The target was a HepT-like domain-containing protein from Rhodospirillales.

Target sequence: MAANPALWADIQRDLDAARTNIRNAAMRADALHTGGPLSDDLRMDREYAIGLMLHNGYGAMECALERLVQAVDGGLPSGAAYHAELIRRAAAPVAGLRPAMITSETAGRLQKLRSFRHALRHAYDGYDYTRAAENVPVAVAVEDSFRADMTAFATSMGILPE

Starting minibinder sequence: QEIDLDDLIALINAGGDDDGDDDDDDDDDDGVSIDALVEILQHLTPRQRFHIFGQLDYSSRRNQRLFDRDQQVLDKRQ

The two are predicted to dock like this:
């Protein structure tokens, strides 16, 4: 595949958005657990913001994958399990076309965050900050490995030089 | 007068055409500014704000800026 700096610039923007949201979620979770007392409303706002930052961070990584799968494979999955299938497709090689875009470990962590994000979108009244807090270290780990995997893949395919 | 959340989501979405370029000045004349939207959001409860942001398309750069600006105001109230 030839160099494609416009594609990589768009993917880099998504990776940067993911990093910002996920690092903010982690910083706020740490501050919430170590900080002094807050009013009930302010505590609720902090807890909700962490959930939204995880949601937005996962979404940015998914957008980066969509760009890469569209550009390399020439199409995206379809159907009811679209989001899970996108990750699975990215983690599998395509004979004669490309290696896996992401490792199986990265894919597993993305699937875990995807399940959390799905629950968030469908049950806002049921938001459980304990579950959100448990997903913060998962999000931090996968943001690091996802960025590394995406960069290594783009380099191996000649999308990103050097 | 209490603002219906569906009406607020529609208002936010009505102003949503400033993507592709970082020039903030062009869309303020035609729609509700981010600062005006944040002022409205600050009159809501935390659950109402959570509902609003959970319904917005976060891939929109404008919606991300709205979220970030709202968070900055909340942080200063501490």
């Amino acid at each position: 595949m030839a160099a494609n700096p416009a594609l990589w610039a768009d993917i880099q923007r998504d990776l940067d958005a993911a990093r910002t949201n996920i690092r903010n979620a982690a910083m706020r979770a740490d501050a919430l657990h170590t900080g002094g007392p807050l009013s009930d409303d302010l505590r609720m706002d902090r807890e909700y913001a962490i959930g939204l930052m995880l949601h937005n961070g996962y979404g940015a990584m998914e957008c980066a994958l969509e760009r890469l799968v569209q550009a390399v494979d020439g199409g995206l999955p379809s159907g009811a399990a679209y989001h899970a299938e996108l990750i699975r497709r990215a983690a599998a090689p395509v004979a004669g076309l490309r290696p896996a875009m992401i490792t199986s470990e990265t894919a597993g962590r993305l699937q875990k965050l995807r399940s959390f994000r799905h629950a968030l979108r469908h049950a806002y009244d049921g938001y459980d900050y304990t579950r959100a807090a448990e997903n913060v270290p998962v999000a931090v780990a996968v943001e690091d490995s996802f960025r590394a995997d995406m960069t290594a893949f783009a380099t191996s395919m000649g999308i990103l030089p050097e | 007068q209490e603002i219906d959340l569906d009406d607020l989501i529609a208002l936010i979405n009505a102003g949503g055409d400033d993507d592709g370029d970082d020039d903030d000045d062009d869309d303020d004349d035609d729609g509700v500014s981010i600062d005006a939207l944040v002022e409205i959001l600050q009159h809501l409860t935390p659950r109402q704000r959570f509902h609003i942001f959970g319904q917005l398309d976060y891939s929109s750069r404008r919606n991300q800026r709205l979220f970030d600006r709202d968070q900055q105001v909340l942080d200063k109230r501490q």

Every structure and binding outcome here was predicted by computation, and nothing was measured.

Trial 1 changed the binder's F to H at position 50, and predicted affinity fell sharply. In the starting design, which served as the baseline, F50 projected from helix 3 into a cluster of target residues: Y48, L52, L120, Y124 and Y127. The histidine variant could not be placed reliably on the target. Histidine keeps a ring, but a smaller and more polar one, which probably suited these greasy surroundings poorly.

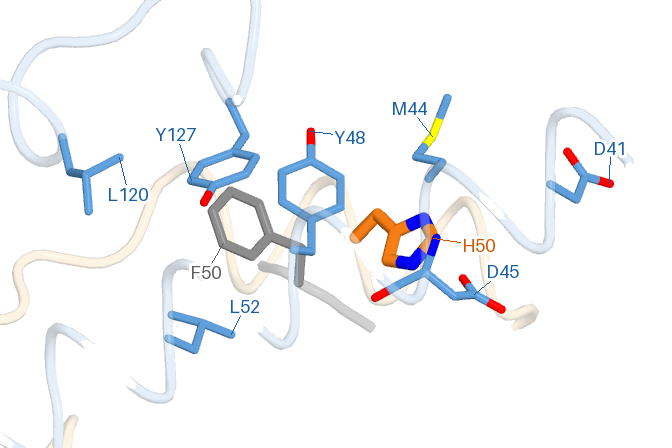
F to H at position 50 near target Y48, L52, L120 and Y127, with the old side chain gray, the new one orange and target residues blue. Each close-up shows one of several predicted models, with close polar atoms joined by dashes; the text goes by what most predictions agree on, which may be fewer bonds.

Trial 2 combined F to L at position 50 with G to D at position 54, and this sequence was predicted to bind far more loosely. No dependable binding arrangement emerged. Leucine kept the hydrophobic character of F50 but gave up its flat ring. Further along helix 3, aspartate put a charge where the binder's G54 had only grazed target L52 and R121. Either mutation could have been responsible.

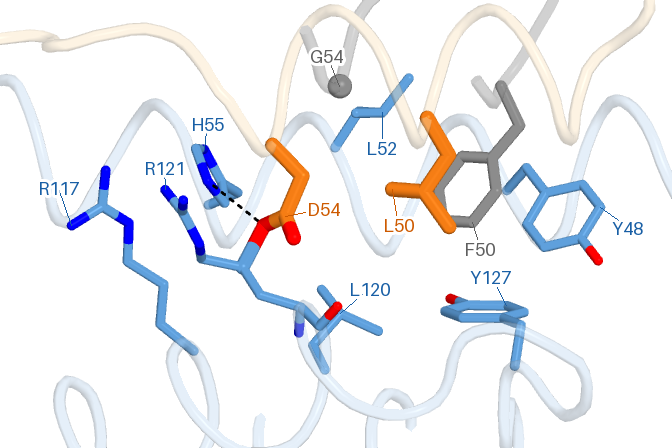
F to L at position 50 and G to D at position 54, with target Y48, L52, L120 and R121.

Trial 3 paired G to E at position 54 with Q to Y at position 78, for a predicted loss of affinity. The binder's E54 reached target L120 and R121 and made a backbone hydrogen bond with R121, while its R47 gained a hydrogen bond to the backbone of target Y124. At the binder's C-terminus, Y78 still lay against target L42 but lacked glutamine's hydrogen bond to target R46. That missing bond, or the cost of a carboxylate beside leucine, may have outweighed the new contacts.

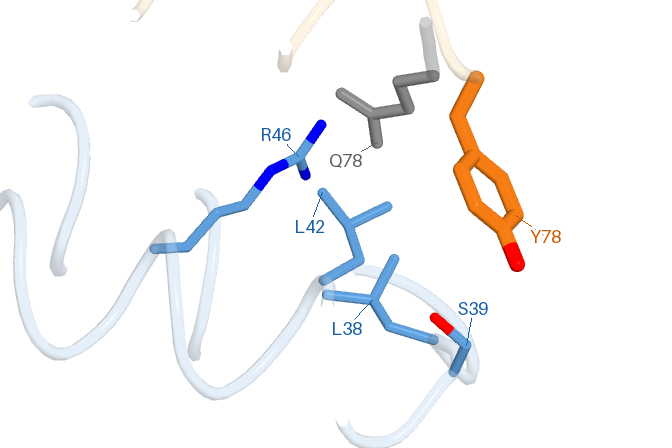
Q to Y at position 78, with target L42 and R46.

Trial 4 changed S to R at position 59, and predicted recognition of the target improved over the baseline. The serine, in the binder's loop after helix 3, had scarcely reached target C63. Arginine lay against C63 and formed a salt bridge with target E66, and the binder's F67 also picked up target A49. A long, positively charged side chain apparently made use of surface that serine was too short to cover. This variant became the baseline.

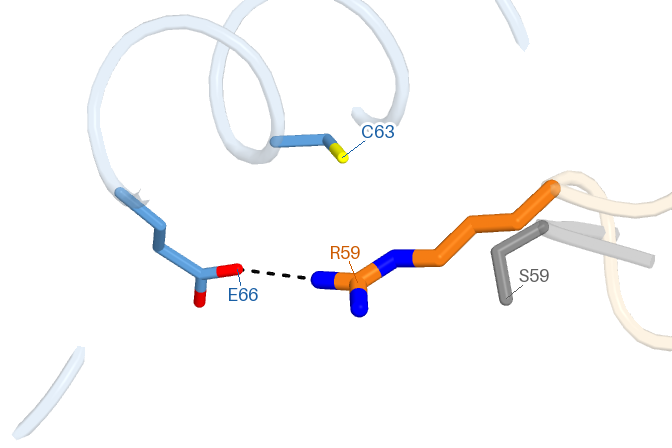
S to R at position 59, with target C63 and E66.

Trial 5 changed Y to D at position 58, and modelled affinity dropped steeply. This binder loop tyrosine had rested against target N56 and G59, and with aspartate the complex could no longer be modelled with confidence. A glycine in a helix leaves a shallow patch that a flat ring can cover. Aspartate, being short and costly to strip of water, was probably a poor substitute there.

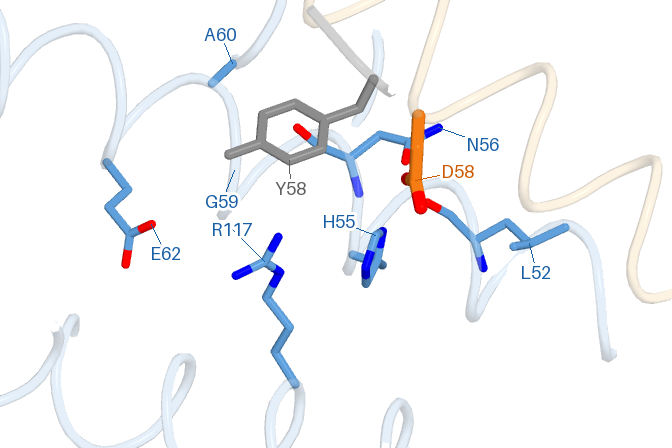
Y to D at position 58, overlaid on the baseline complex, with target H55, N56 and G59.

Trial 6 changed D to L at position 68, and the sequence was expected to bind about as tightly as the baseline. The aspartate, on binder helix 4, had no consistent partner, and leucine only brushed target N24. Added hydrophobic surface seemed to bring little when it had so little to lie against. The mutation was not kept.

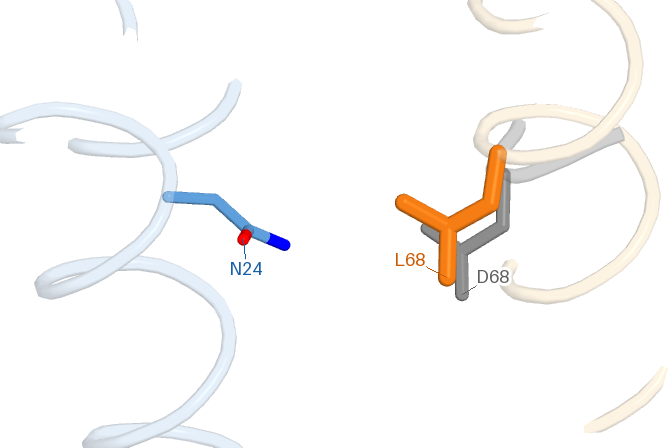
D to L at position 68, with target N24.

Trial 7 joined R to K at position 47 with Y to D at position 58, and the result was a large predicted loss. The binder's R47, on helix 3, had formed a salt bridge with target D125, and lysine retained the necessary charge. However, Y58 was again removed from target N56 and G59, and the binder's placement became uncertain. Since the aspartate alone had done the same, little could be learned about the lysine.

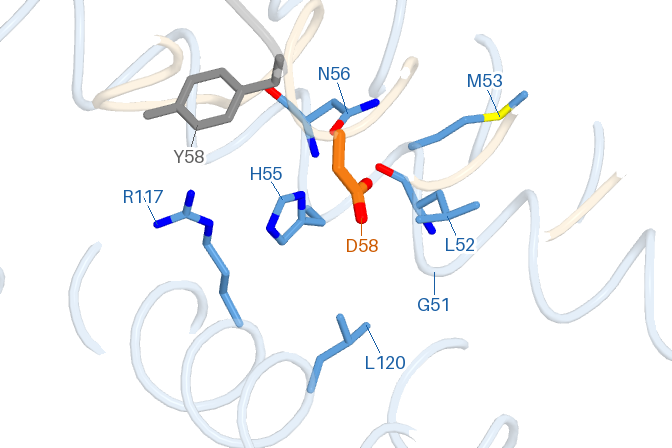
Y to D at position 58, overlaid on the baseline complex, with target H55, N56 and R117.

Trial 8 brought together E to D at position 2 and G to L at position 54, and modelled recognition was better than in the baseline. Neither acidic residue at binder position 2 kept any regular contact with the target. At position 54, glycine had offered only a backbone hydrogen bond to target Y124, whereas leucine nestled against target L52, H55 and L120 and made a backbone hydrogen bond with R121. Elsewhere, binder F67 lost target A49 and binder Q78 lost target L42. Filling a largely hydrophobic gap was a plausible explanation for the gain, although neither mutation was tested alone. Both were carried into the new baseline.

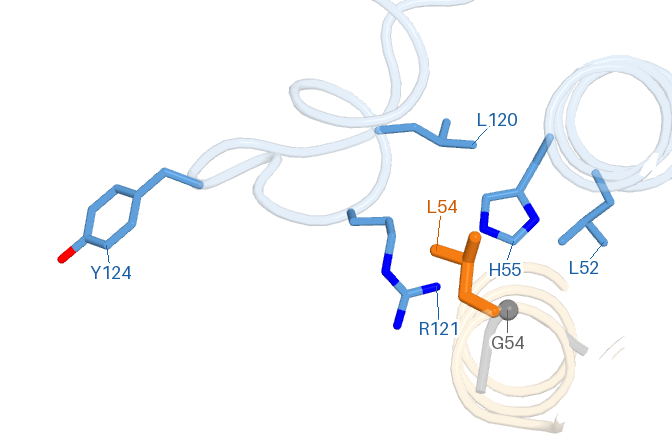
G to L at position 54, with target L52, H55, L120 and R121.

Trial 9 applied R to K at position 47 and Y to D at position 58 to this baseline, and predicted affinity plunged. Here the binder's R47 had leaned on target Y48, while Y58 had covered target N56 and G59 and hydrogen-bonded to the G59 backbone. The variant yielded no trustworthy complex, so the leucine at position 54 evidently could not make up for these mutations.

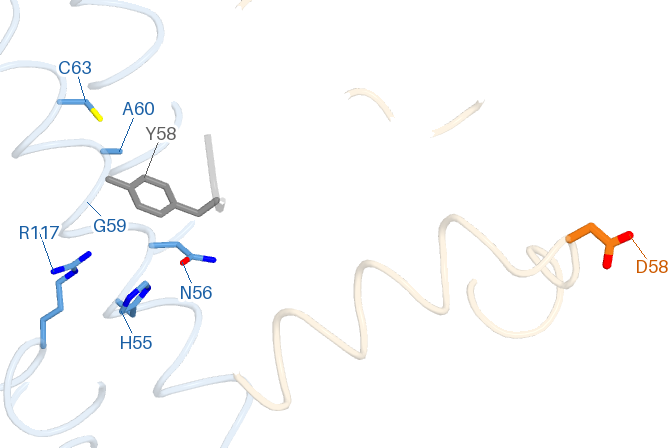
Y to D at position 58, overlaid on the baseline complex, with target N56, G59 and C63.

Trial 10 changed L to K at position 74, and the sequence was predicted to bind much more weakly. The leucine, on binder helix 4, had sat against target D45. Lysine might have been expected to pair with that aspartate, yet the binder found no well-defined position. The contacts did not explain this, though it showed that a nearby opposite charge was no guarantee of a useful salt bridge.

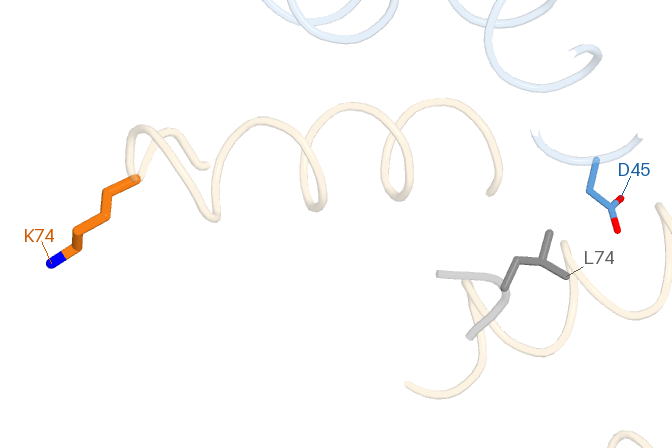
L to K at position 74, overlaid on the baseline complex, with target D45.

Trial 11 combined R to K at position 49 with Y to D at position 58, giving a heavy loss in computed affinity. The binder's R49 had made a salt bridge from helix 3 to target D45, something lysine can also do in principle. The prediction did not settle on a complex, but removing the tyrosine from target N56 and G59 could have sufficed for that, leaving the lysine's effect unknown.

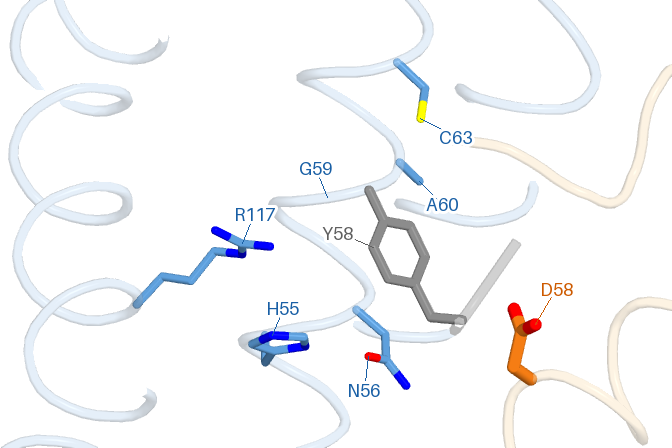
Y to D at position 58, overlaid on the baseline complex, with target H55, N56 and G59.

Trial 12 paired Y to D at position 58 with D to S at position 75, and predicted recognition was far poorer than in the baseline. The binder's D75, on helix 4, had formed salt bridges with both target R28 and target R46, which neutral serine cannot do. No reliable arrangement was found. With the Y58 contacts removed as well, the value of those bridges could not be judged separately.

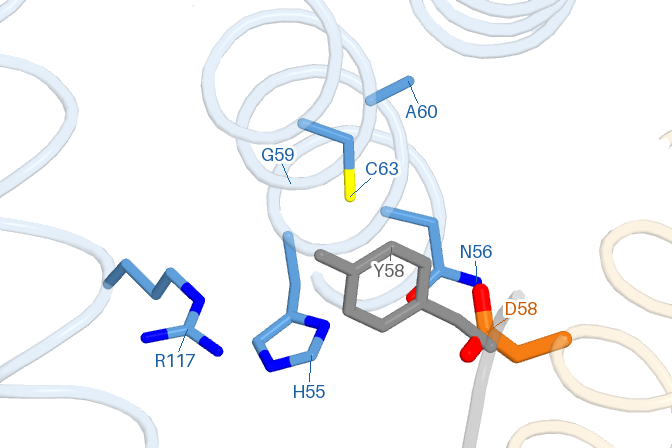
Y to D at position 58, overlaid on the baseline complex, with target N56, G59 and A60.

Trial 13 changed F to Y at both positions 50 and 53, and predicted affinity was roughly preserved. The binder's Y50 held on to target Y48, L52 and Y127 but no longer met L120. Its Y53 stayed against target L52, and its F67 regained target A49. In contrast to histidine or leucine at position 50, tyrosine retained the six-membered ring, which may be why it was tolerated. The baseline kept its phenylalanines.

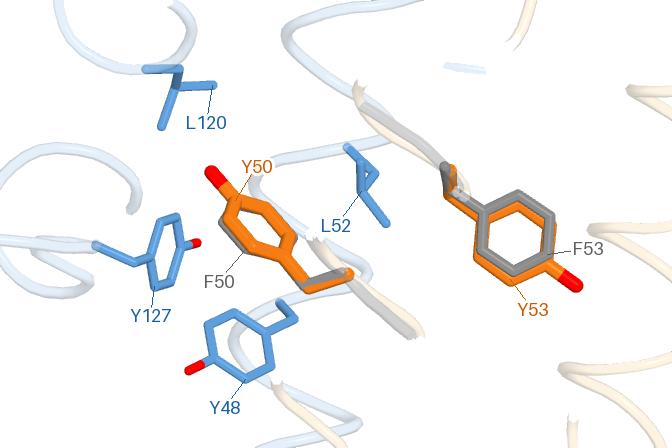
F to Y at positions 50 and 53, with target Y48, L52, L120 and Y127.

Trial 14 combined R to N at position 47 with L to V at position 74, and the sequence was modelled as binding far less tightly. The binder's N47 kept contact with target Y48 and added hydrogen bonds to it and to the backbone of target Y124. The shorter V74, however, lost touch with target D45, and the binder shifted. Its D57 now met target H55 and its Y58 hydrogen-bonded to target D14, but its P46 left target D41 and D45, and its R49 lost the salt bridge to D45. The new hydrogen bonds apparently did not repay the loosened hold around that aspartate, whichever mutation caused the shift.

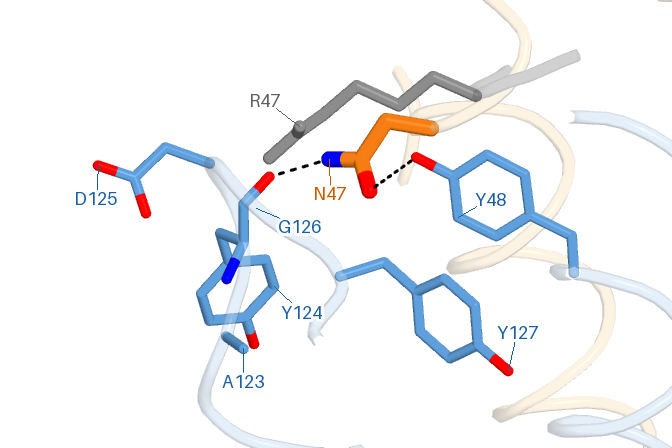
R to N at position 47, with target Y48 and Y124.

Trial 15 made P to R at position 46 and R to N at position 49, with a large predicted loss. The binder's compact P46 had fitted against target D41, M44, D45 and Y48, and the variant could not be positioned with any certainty. Arginine may have been too bulky for that spot despite the nearby acids, and asparagine could not replace the salt bridge from binder R49 to target D45. The two effects were not separated.

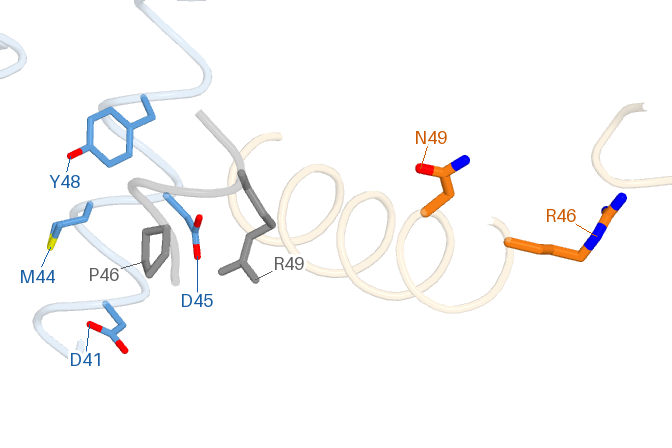
P to R at position 46 and R to N at position 49, overlaid on the baseline complex, with target D41, M44, D45 and Y48.

Trial 16 changed F to L at position 53 and L to A at position 54, and computed recognition fell far below the baseline. Both binder residues had pressed against target L52, and L54 had also reached target H55, L120 and R121. Their smaller replacements only skimmed L52, and the binder adopted a different orientation. Together the mutations probably removed too much hydrophobic bulk from this face of helix 3.

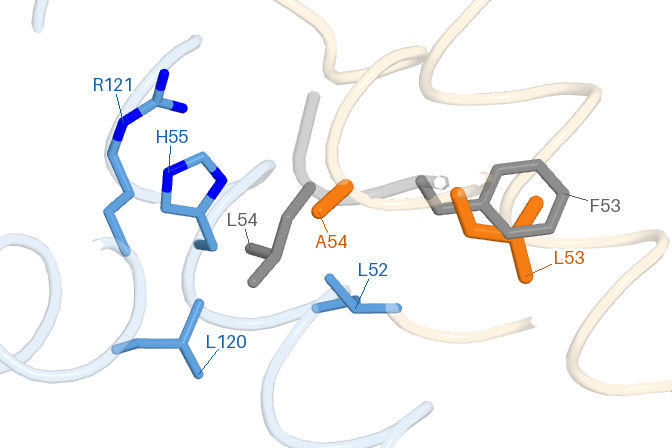
F to L at position 53 and L to A at position 54, with target L52, H55, L120 and R121.

Trial 17 changed R to L at position 77, and expected affinity declined greatly. The arginine, on binder helix 4, had only glancing contact with target L42, yet the leucine variant had no clear placement. So faint a contact did not account for the size of the loss.

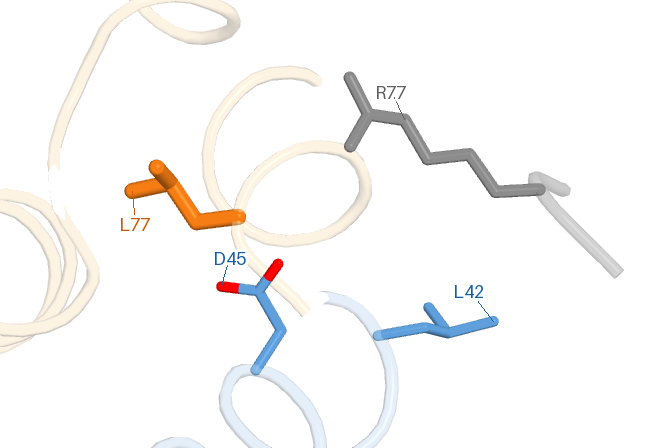
R to L at position 77, overlaid on the baseline complex, with target L42 and D45.

Trial 18 paired L to M at position 54 with L to H at position 74, and the sequence was predicted to bind much more loosely. No convincing complex was obtained. Methionine offered a similarly hydrophobic but more flexible side chain to target L52, H55 and L120, while histidine put a polar ring beside target D45. Every variant that replaced the binder's L74 had fared badly, which cast suspicion on the histidine without clearing the methionine.

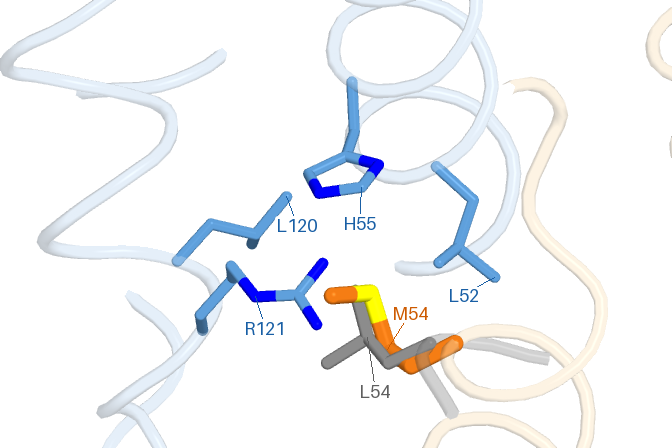
L to M at position 54, with target L52, H55, L120 and R121.

The best design was the one from trial 8, carrying E to D at position 2, G to L at position 54 and S to R at position 59. It was predicted to bind far better than the starting design, with a confidently modelled interface.

Final sequence: QDIDLDDLIALINAGGDDDGDDDDDDDDDDGVSIDALVEILQHLTPRQRFHIFLQLDYRSRRNQRLFDRDQQVLDKRQ

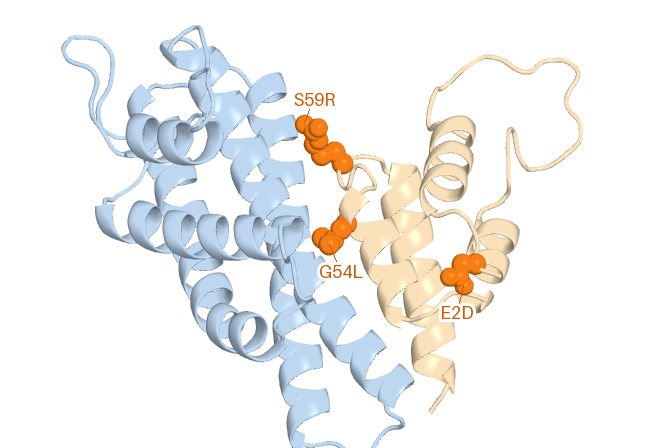
The whole final complex, with the target pale blue, the binder pale orange and the side chains that differ from the start as orange spheres.

The predictions favored a hydrophobic face on binder helix 3 against target Y48, L52, L120 and Y127. That meant phenylalanine or tyrosine at positions 50 and 53, with leucine at 54 in the best design. In the following loop they favored tyrosine at 58, over target N56 and G59, and arginine at 59, which still lay against target C63 in the final model although its salt bridge to E66 was absent.

Around target D45, the favored design kept binder P46, R49 and L74. On helix 4, its F67 covered target L52 and M53, its Q71 hydrogen-bonded to target R28, and its D75 paired with target R28 and R46. Of these six positions, only 74 was tested alone. The predictions argued most directly against histidine at binder position 50, aspartate at 58, lysine at 74 and leucine at 77, and also against shrinking positions 53 and 54 together.